# Designing a nanobody against triosephosphate isomerase

The starting design was a nanobody (VHH) set against a mostly helical patch near the C-terminus of its target, the glycolytic enzyme triosephosphate isomerase from Escherichia coli.

Target sequence: MRHPLVMGNWKLNGSRHMVHELVSNLRKELAGVAGCAVAIAPPEMYIDMAKREAEGSHIMLGAQNVDLNLSGAFTGETSAAMLKDIGAQYIIIGHSERRTYHKESDELIAKKFAVLKEQGLTPVLCIGETEAENEAGKTEEVCARQIDAVLKTQGAAAFEGAVIAYEPVWAIGTGKSATPAQAQAVHKFIRDHIAKVDANIAEQVIIQYGGSVNASNAAELFAQPDIDGALVGGASLKADAFAVIVKAAEAAKQA

Starting design: QVKLEESGGGLVQAGGSLRLSCAASERNLDADLTAWFRQAPGAEREFVAVIFWKDGFTYYADSVKGRFTISRDNAKVTVYLQMNNLKREDTAVYFCAVLGSLRRSRPGRFEIYWGQGTQVTVSS

This is the structural model for those sequences.
Amino acid sequence: MRHPLVMGNWKLNGSRHMVHELVSNLRKELAGVAGCAVAIAPPEMYIDMAKREAEGSHIMLGAQNVDLNLSGAFTGETSAAMLKDIGAQYIIIGHSERRTYHKESDELIAKKFAVLKEQGLTPVLCIGETEAENEAGKTEEVCARQIDAVLKTQGAAAFEGAVIAYEPVWAIGTGKSATPAQAQAVHKFIRDHIAKVDANIAEQVIIQYGGSVNASNAAELFAQPDIDGALVGGASLKADAFAVIVKAAEAAKQA
Amino acid sequence: QVKLEESGGGLVQAGGSLRLSCAASERNLDADLTAWFRQAPGAEREFVAVIFWKDGFTYYADSVKGRFTISRDNAKVTVYLQMNNLKREDTAVYFCAVLGSLRRSRPGRFEIYWGQGTQVTVSS
Repeated sequence: MRHPLVMGNWKLNGSRHMVHELVSNLRKELAGVAGCAVAIAPPEMYIDMAKREAEGSHIMLGAQNVDLNLSGAFTGETSAAMLKDIGAQYIIIGHSERRTYHKESDELIAKKFAVLKEQGLTPVLCIGETEAENEAGKTEEVCARQIDAVLKTQGAAAFEGAVIAYEPVWAIGTGKSATPAQAQAVHKFIRDHIAKVDANIAEQVIIQYGGSVNASNAAELFAQPDIDGALVGGASLKADAFAVIVKAAEAAKQA
Repeated sequence: QVKLEESGGGLVQAGGSLRLSCAASERNLDADLTAWFRQAPGAEREFVAVIFWKDGFTYYADSVKGRFTISRDNAKVTVYLQMNNLKREDTAVYFCAVLGSLRRSRPGRFEIYWGQGTQVTVSS
């Protein structure tokens, strides 16, 4: 009963001109899409503008990070309460770039997960192995560890309505991608891992592919039974490129 | 089970035109999208163009924008690739691919069907 979700992670890209043009074009190109949920995650300072530009459409807003604290003496951070207030819904946590550049631990990410759930927001939990871990044959071990940081401290019920994005770190930003079969095997493992605790929740969790997605591979990826959409990077910055991915997900997930 | 028949390939001089077609053998195939890919000798298969059957949305690789046009026959599962102003670098085997399902055969099962390919050779 899970629905497909394609989400654009704009990363560190934005300007008022870009927000206006990109959101305007996405509204036009995605107007007829009903079979796939769509979200965009601009940099934090542009979320409010993007929300207003998307008003009246079905394009939902997300964010690229969140702080643990809801208010107070935490200069420079953005709280879940603020994100809720401006109408963001899908909040990316544990992205590989944050694990790498900001040294975010599994424990920190699990606390972010809990704060988002308490505020009625939807975590987009990014998981995935590094190149070294992949070469060592540790993909499943790493994914299980990262899921268990939440699953074993908060229970399977915490994943109700949540999203997981599988990011093979060796593929992010390189133009490389897992084959559809490789991605499916890991997506199935992720679902099966949650199913050991609660099969109902496991069937409901949206598991996105977060490696490189574009017109070349979108249809084959989304034809896989356990790939429920994508967390799209560079292709999300152009309306036609993003629309082809959204429309491929809608096409492949009809039933 | 499902066979896609590409046709329209051949030898053409640079600057010339060809029209490829892709037809499905199965009349009960519900296509959702049709794409063209190509593969030059010694290269990886690359995306060329796609058309979505629901709304007619098209998307093209940068290398072919403005020269190639993908279109469909609304009455049949048939898709065309009109290739104008052909260049030597367009020389490749062209494959069509269809994402779709056979009617009433397997609910929730969407598959990719590939054609055998048709050779396009652009001479200088």

All structures and binding outcomes described here were predicted by computation, and none was measured. Residues are numbered sequentially along each chain, without an antibody numbering scheme.

The binder's CDR2 laid F52, F57 and Y59 along the target helix carrying V244 and K247, while its K54 and D55 formed salt bridges with target E250 and K247, respectively. Binder L33 in CDR1 and L99 and I112 in CDR3 covered a neighboring surface rich in alanine. At one edge, binder D32 and F110 met target Q254. At the other, framework residues F37 and F47 rested on the target loop containing S216. Each mutant was made from the running best, initially this design, and compared with it.

1. The first mutant was L33H+F52M+L99G. Binder L33 had touched target A219 and A248, F52 had covered target V244, K247 and A248, and L99 had rested on target A251 and A252. The predicted effect was strongly negative, and the starting design stayed in place. The mutant could not be positioned reliably, so its contacts were unknown. Giving up two leucines and an aromatic ring probably removed nonpolar packing, although the loss could not be assigned to any one edit.

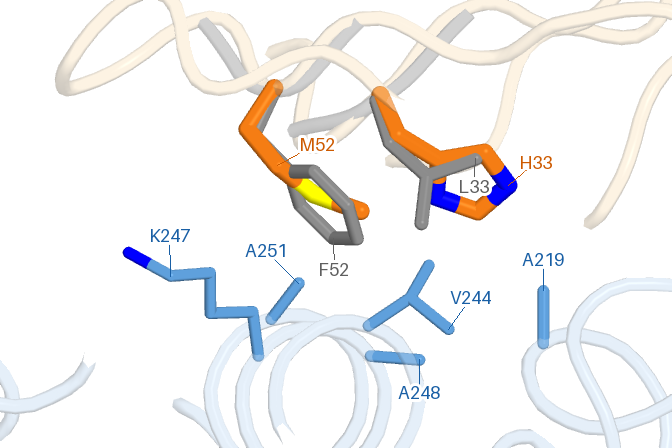
F52M and L33H overlaid on the earlier pose, with old side chains in gray, new ones in orange, and target A219, V244, K247, A248 and A251 in blue. Dashes in these pictures mark polar contacts in a single prediction; the discussion ignores those that don't recur across predictions.

2. I112V shortened a CDR3 side chain that lay against target A219 and E220. This mutant was a much poorer predicted binder and was set aside. Valine reached the same two residues, but the binder shifted and its K54 lost a hydrogen bond to the backbone of target G32. The cost may have come from how this particular design settled, more than from any local mismatch of valine.

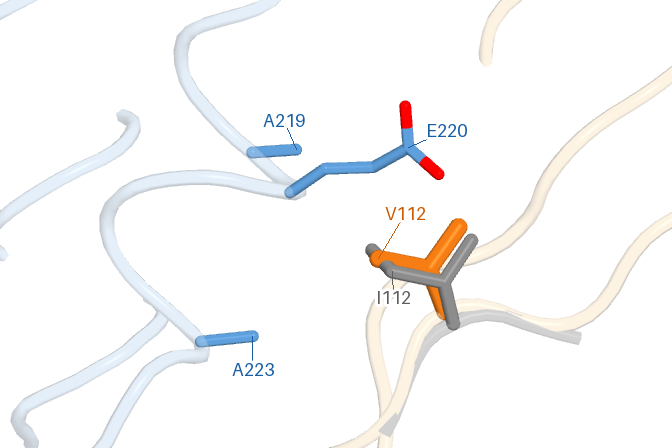
I112V beside target A219, E220 and A223.

3. Y59N put a small amide in place of the CDR2 ring that spanned target A215, D240, A241 and V244. The edit was predicted to diminish binding sharply and was not kept. No dependable bound arrangement emerged. Asparagine was probably too short and polar to cover the surface that tyrosine had buried.

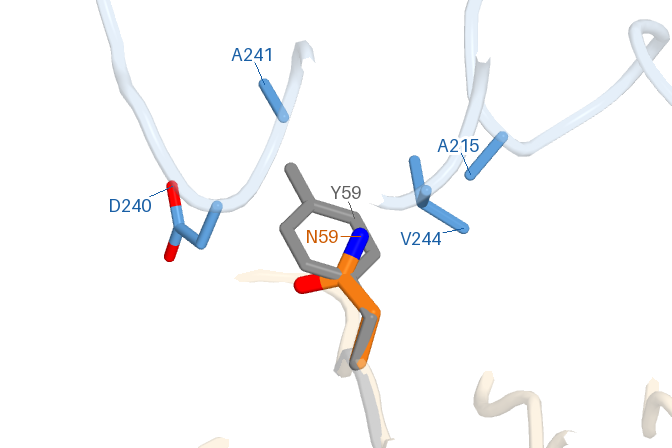
Y59N overlaid on the earlier pose, near target A215, D240, A241 and V244.

4. Y59P replaced the same tyrosine, with its contacts to target A215, D240, A241 and V244, by proline. The predicted effect was strongly negative, and tyrosine stayed. The binder's placement was again uncertain. Proline lacks both a broad aromatic face and a backbone amide hydrogen, so it may have disturbed the local strand as well as the packing.

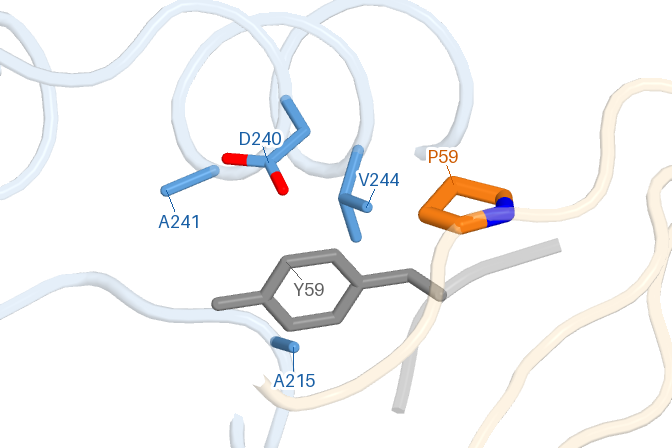
Y59P with target A215, D240, A241 and V244.

5. F110H changed a CDR3 ring that leaned on target A252 and Q254. The mutant was a better predicted binder and became the running best. Histidine preserved both contacts and added hydrogen bonds to the backbone of target A251 and Q254. Where a helix ends, backbone groups are often left without partners, which may explain why a polar side chain suited this site better than phenylalanine.

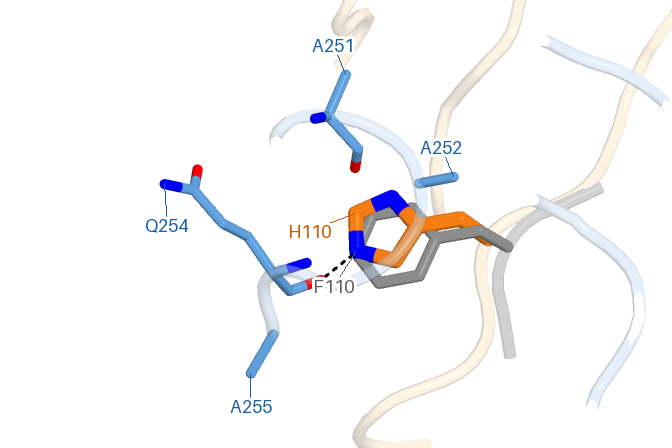
F110H beside target A251, A252, Q254 and A255.

6. Y59K+L99Y altered the binder tyrosine over target A215, D240, A241 and V244, together with the leucine over target A251 and A252. The pair was predicted to diminish binding greatly and was dropped. The modelled complex was too uncertain to supply contacts. A flexible, charged lysine may have been a poor substitute for the ring, and tyrosine may have crowded the alanines, but the two effects could not be separated.

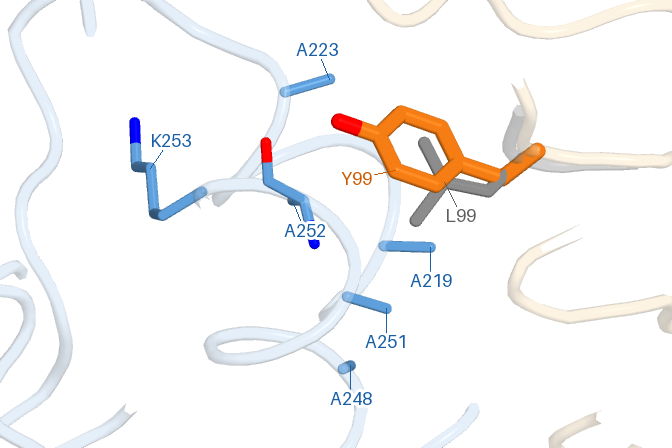
L99Y overlaid on the earlier pose, among target A219, A223, A248, A251 and A252.

7. K54R exchanged one positive CDR2 side chain for another. The lysine had paired with target E250 and hydrogen-bonded to the backbone of target G32. The predicted effect was negative, so lysine was retained. Arginine kept the salt bridge but lost the backbone bond, suggesting that its broad, flat tip fitted less well even though the charge matched.

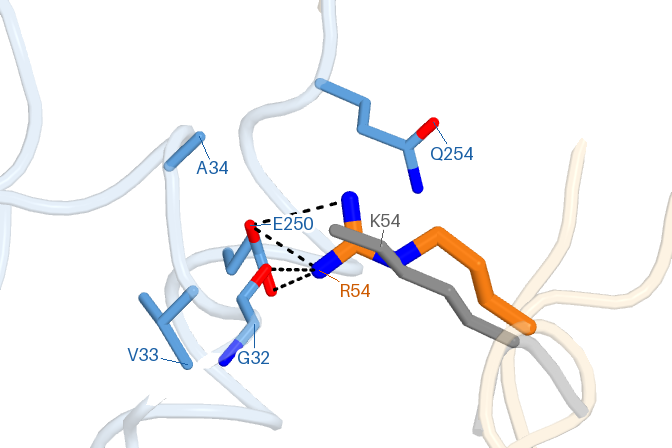
K54R near target G32, V33, A34, E250 and Q254.

8. F57K+L99V+H110W edited CDR2 and CDR3 together. Binder F57 had covered target A243, V244 and K247, L99 had touched target A251 and A252, and H110 had engaged target A251, A252 and Q254. The result was a far poorer predicted binder, and none of the edits was kept. No trustworthy pose was found. Loss of the ring at 57, shorter reach at 99 and extra bulk at 110 were all plausible contributors.

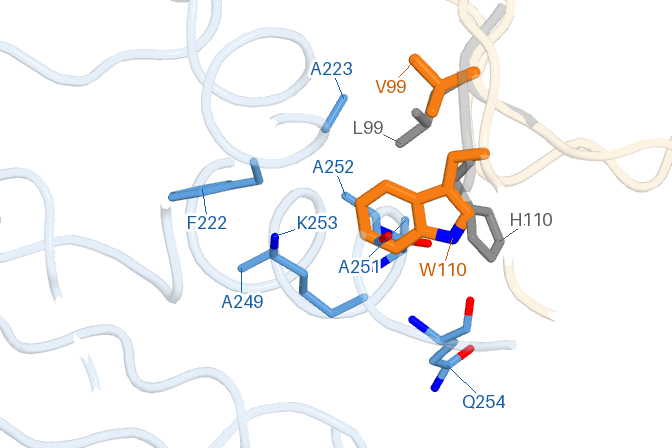
H110W and L99V overlaid on the earlier pose, near target residues including A223, A251, A252 and Q254.

9. L29F+H110K changed a CDR1 leucine with no lasting target contact and the histidine that touched target A252 and bonded to the backbone of A251 and Q254. The predicted effect was roughly neutral, and the running best was unchanged. Binder F29 found no steady partner, while K110 retained only the packing against target A252. Unless the edits offset each other, this suggested that a polar side chain could serve at 110 without histidine's particular hydrogen bonds.

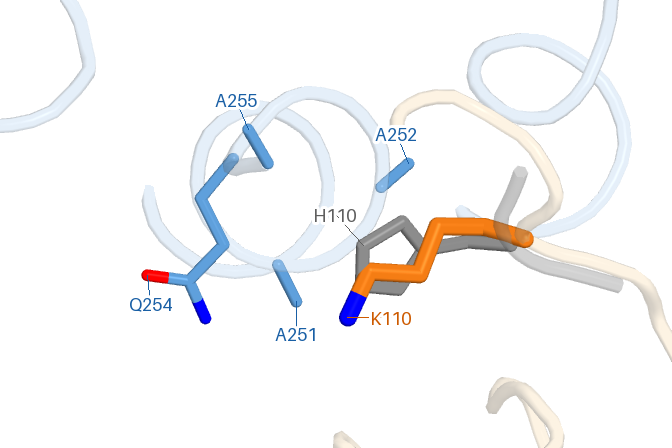
H110K beside target A251, A252, Q254 and A255.

10. F57Y+Y59W enlarged two CDR2 rings. Binder F57 had lain on target A243, V244 and K247, and Y59 on target A215, D240, A241 and V244. The combination was predicted to diminish binding substantially and was discarded. The new Y57 touched target K247 and hydrogen-bonded to target E29, while W59 kept the old contacts and added a hydrogen bond to target D240. However, binder positions 52 and 57 both lost touch with target V244. Disturbed packing around that valine may have outweighed the added hydrogen bonds.

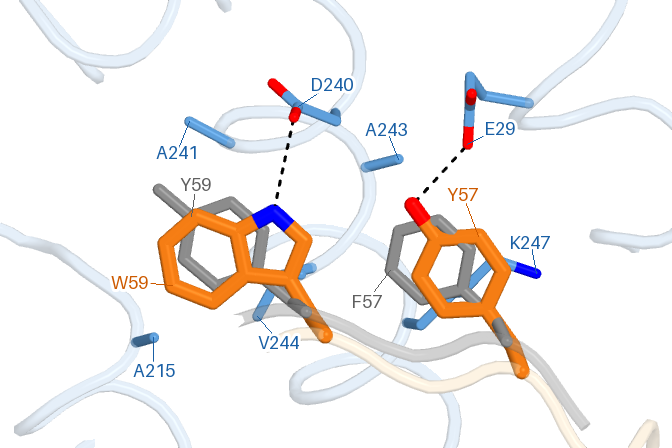
Y59W and F57Y among target E29, A215, D240, A243, V244 and K247.

11. P107D+I112V replaced a CDR3 proline that had no steady target partner and shortened the isoleucine over target A219 and E220. The predicted effect was positive, and both edits joined H110 in the running best. Binder D107 made no persistent contact, V112 kept the isoleucine's partners, and L99 gained a contact with target A219. These small changes did not readily explain the contrast with mutant 2. Removing proline might have let the loop accommodate valine, but position 110 also differed between the two mutants, so P107D could not be given the credit.

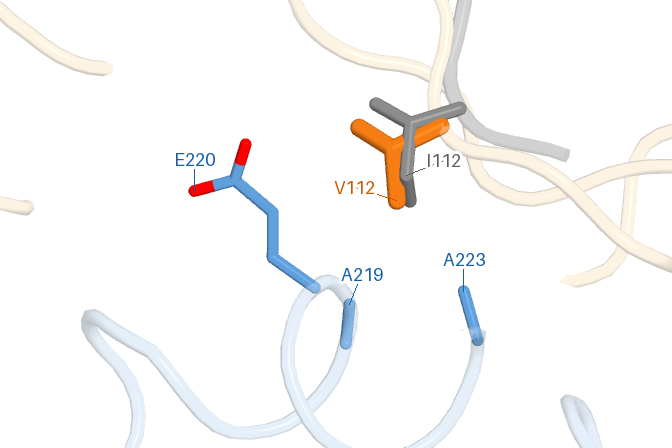
I112V with target A219, E220 and A223.

12. The next mutant was F57Y+S101R+H110R. In the running best, F57 touched target D240, A243, V244 and K247, S101 had no regular partner, and H110 lay on target A252 and Q254 with backbone bonds to A251 and Q254. The set was predicted to boost binding, and all three edits were carried forward. Binder Y57 packed against target E29 and K247 and hydrogen-bonded to E29, while R101 only grazed target A255. Binder R110 kept the histidine's packing and its bond to the target Q254 backbone. Elsewhere, framework K65 gained a salt bridge with target D240, and binder D32 lost contact with target A251. The new polar interactions may have helped, although no single edit was isolated.

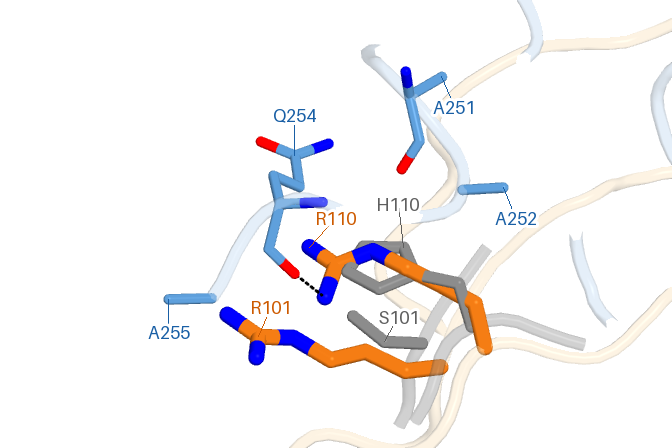
H110R and S101R near target A251, A252, Q254 and A255.

13. F52W+D55Q enlarged the ring over target V244, K247 and A248 and neutralized the aspartate paired with target K247. This was a poorer predicted binder, and neither edit was adopted. Tryptophan held the old contacts and bonded to the target K247 backbone, and binder R101 gained a bond to the backbone of target A255. However, glutamine merely brushed target E250, the salt bridges from binder positions 54 and 55 disappeared, and binder L33 left target A219 and A248. As in mutant 10, new hydrogen bonds apparently failed to repay the losses around them.

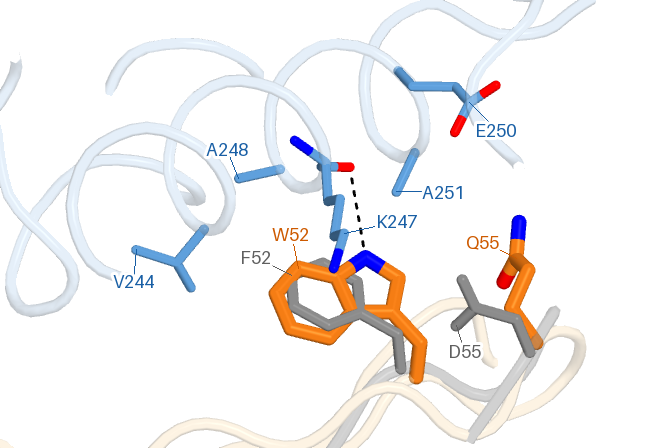
F52W and D55Q with target V244, K247, A248, E250 and A251.

14. L99V shortened the CDR3 leucine resting on target A251 and A252. The predicted effect was strongly negative, so leucine remained. Valine made only glancing contact with target A219 and A252. Binder D32 and F52 gained contacts with target A251, while binder V112 lost target A219. Because alanines project so little, leucine's reach was probably needed to fill the space between the proteins.

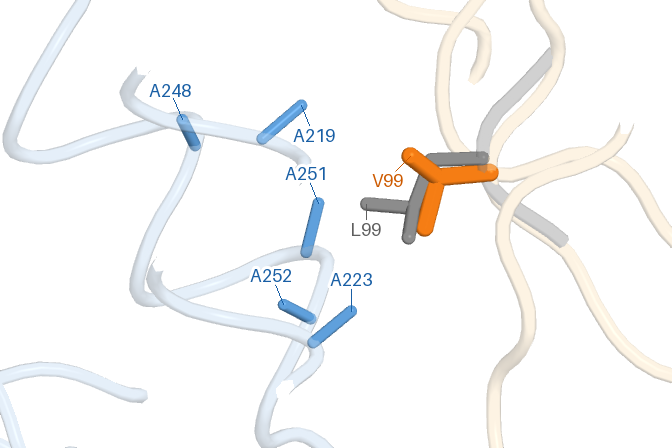
L99V among target A219, A223, A248, A251 and A252.

The best design overall was mutant 12, which differed from the start by F57Y+S101R+P107D+F110R+I112V. It was a far better predicted binder than the starting design, and its interface was modelled with confidence.

Final design: QVKLEESGGGLVQAGGSLRLSCAASERNLDADLTAWFRQAPGAEREFVAVIFWKDGYTYYADSVKGRFTISRDNAKVTVYLQMNNLKREDTAVYFCAVLGRLRRSRDGRREVYWGQGTQVTVSS

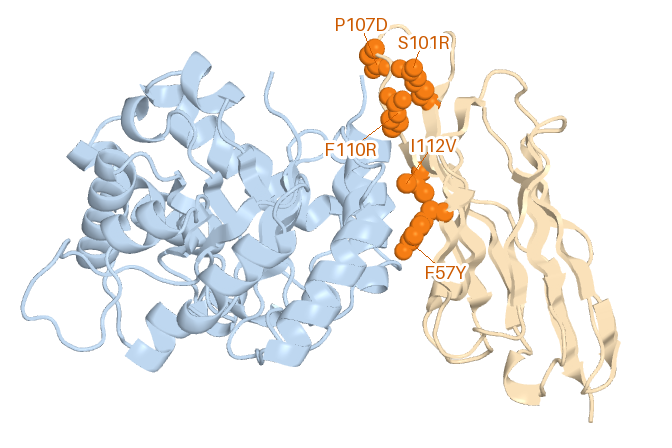
The whole final complex, with the target in pale blue, the binder in pale orange, and side chains that differ from the start as orange spheres.

Against this target, the predictions favored a closely fitted nonpolar center. Binder L33, L99 and V112 covered the target's alanines, F52 and Y59 flanked target V244, and framework F37 and F47 met target S216. Leucine was preferred to valine at 99, and every mutant that replaced Y59 fared much worse. Valine at 112 and tyrosine at 57 depended on context, each appearing in both a better and a much poorer predicted binder.

Around that center, the predictions favored polar and charged partners. Binder K54 paired with target E250, D55 with target K247, and Y57 with target E29. From the framework, K65 reached target D240, and R45 and W114 engaged target E220. Binder position 110 suited a polar side chain, such as histidine or arginine, facing the backbone near target Q254. The predictions argued against shrinking the side chains at 59 or 99, swapping K54 for arginine, and combinations that put tryptophan into the CDR2 aromatic cluster at the expense of existing packing or salt bridges.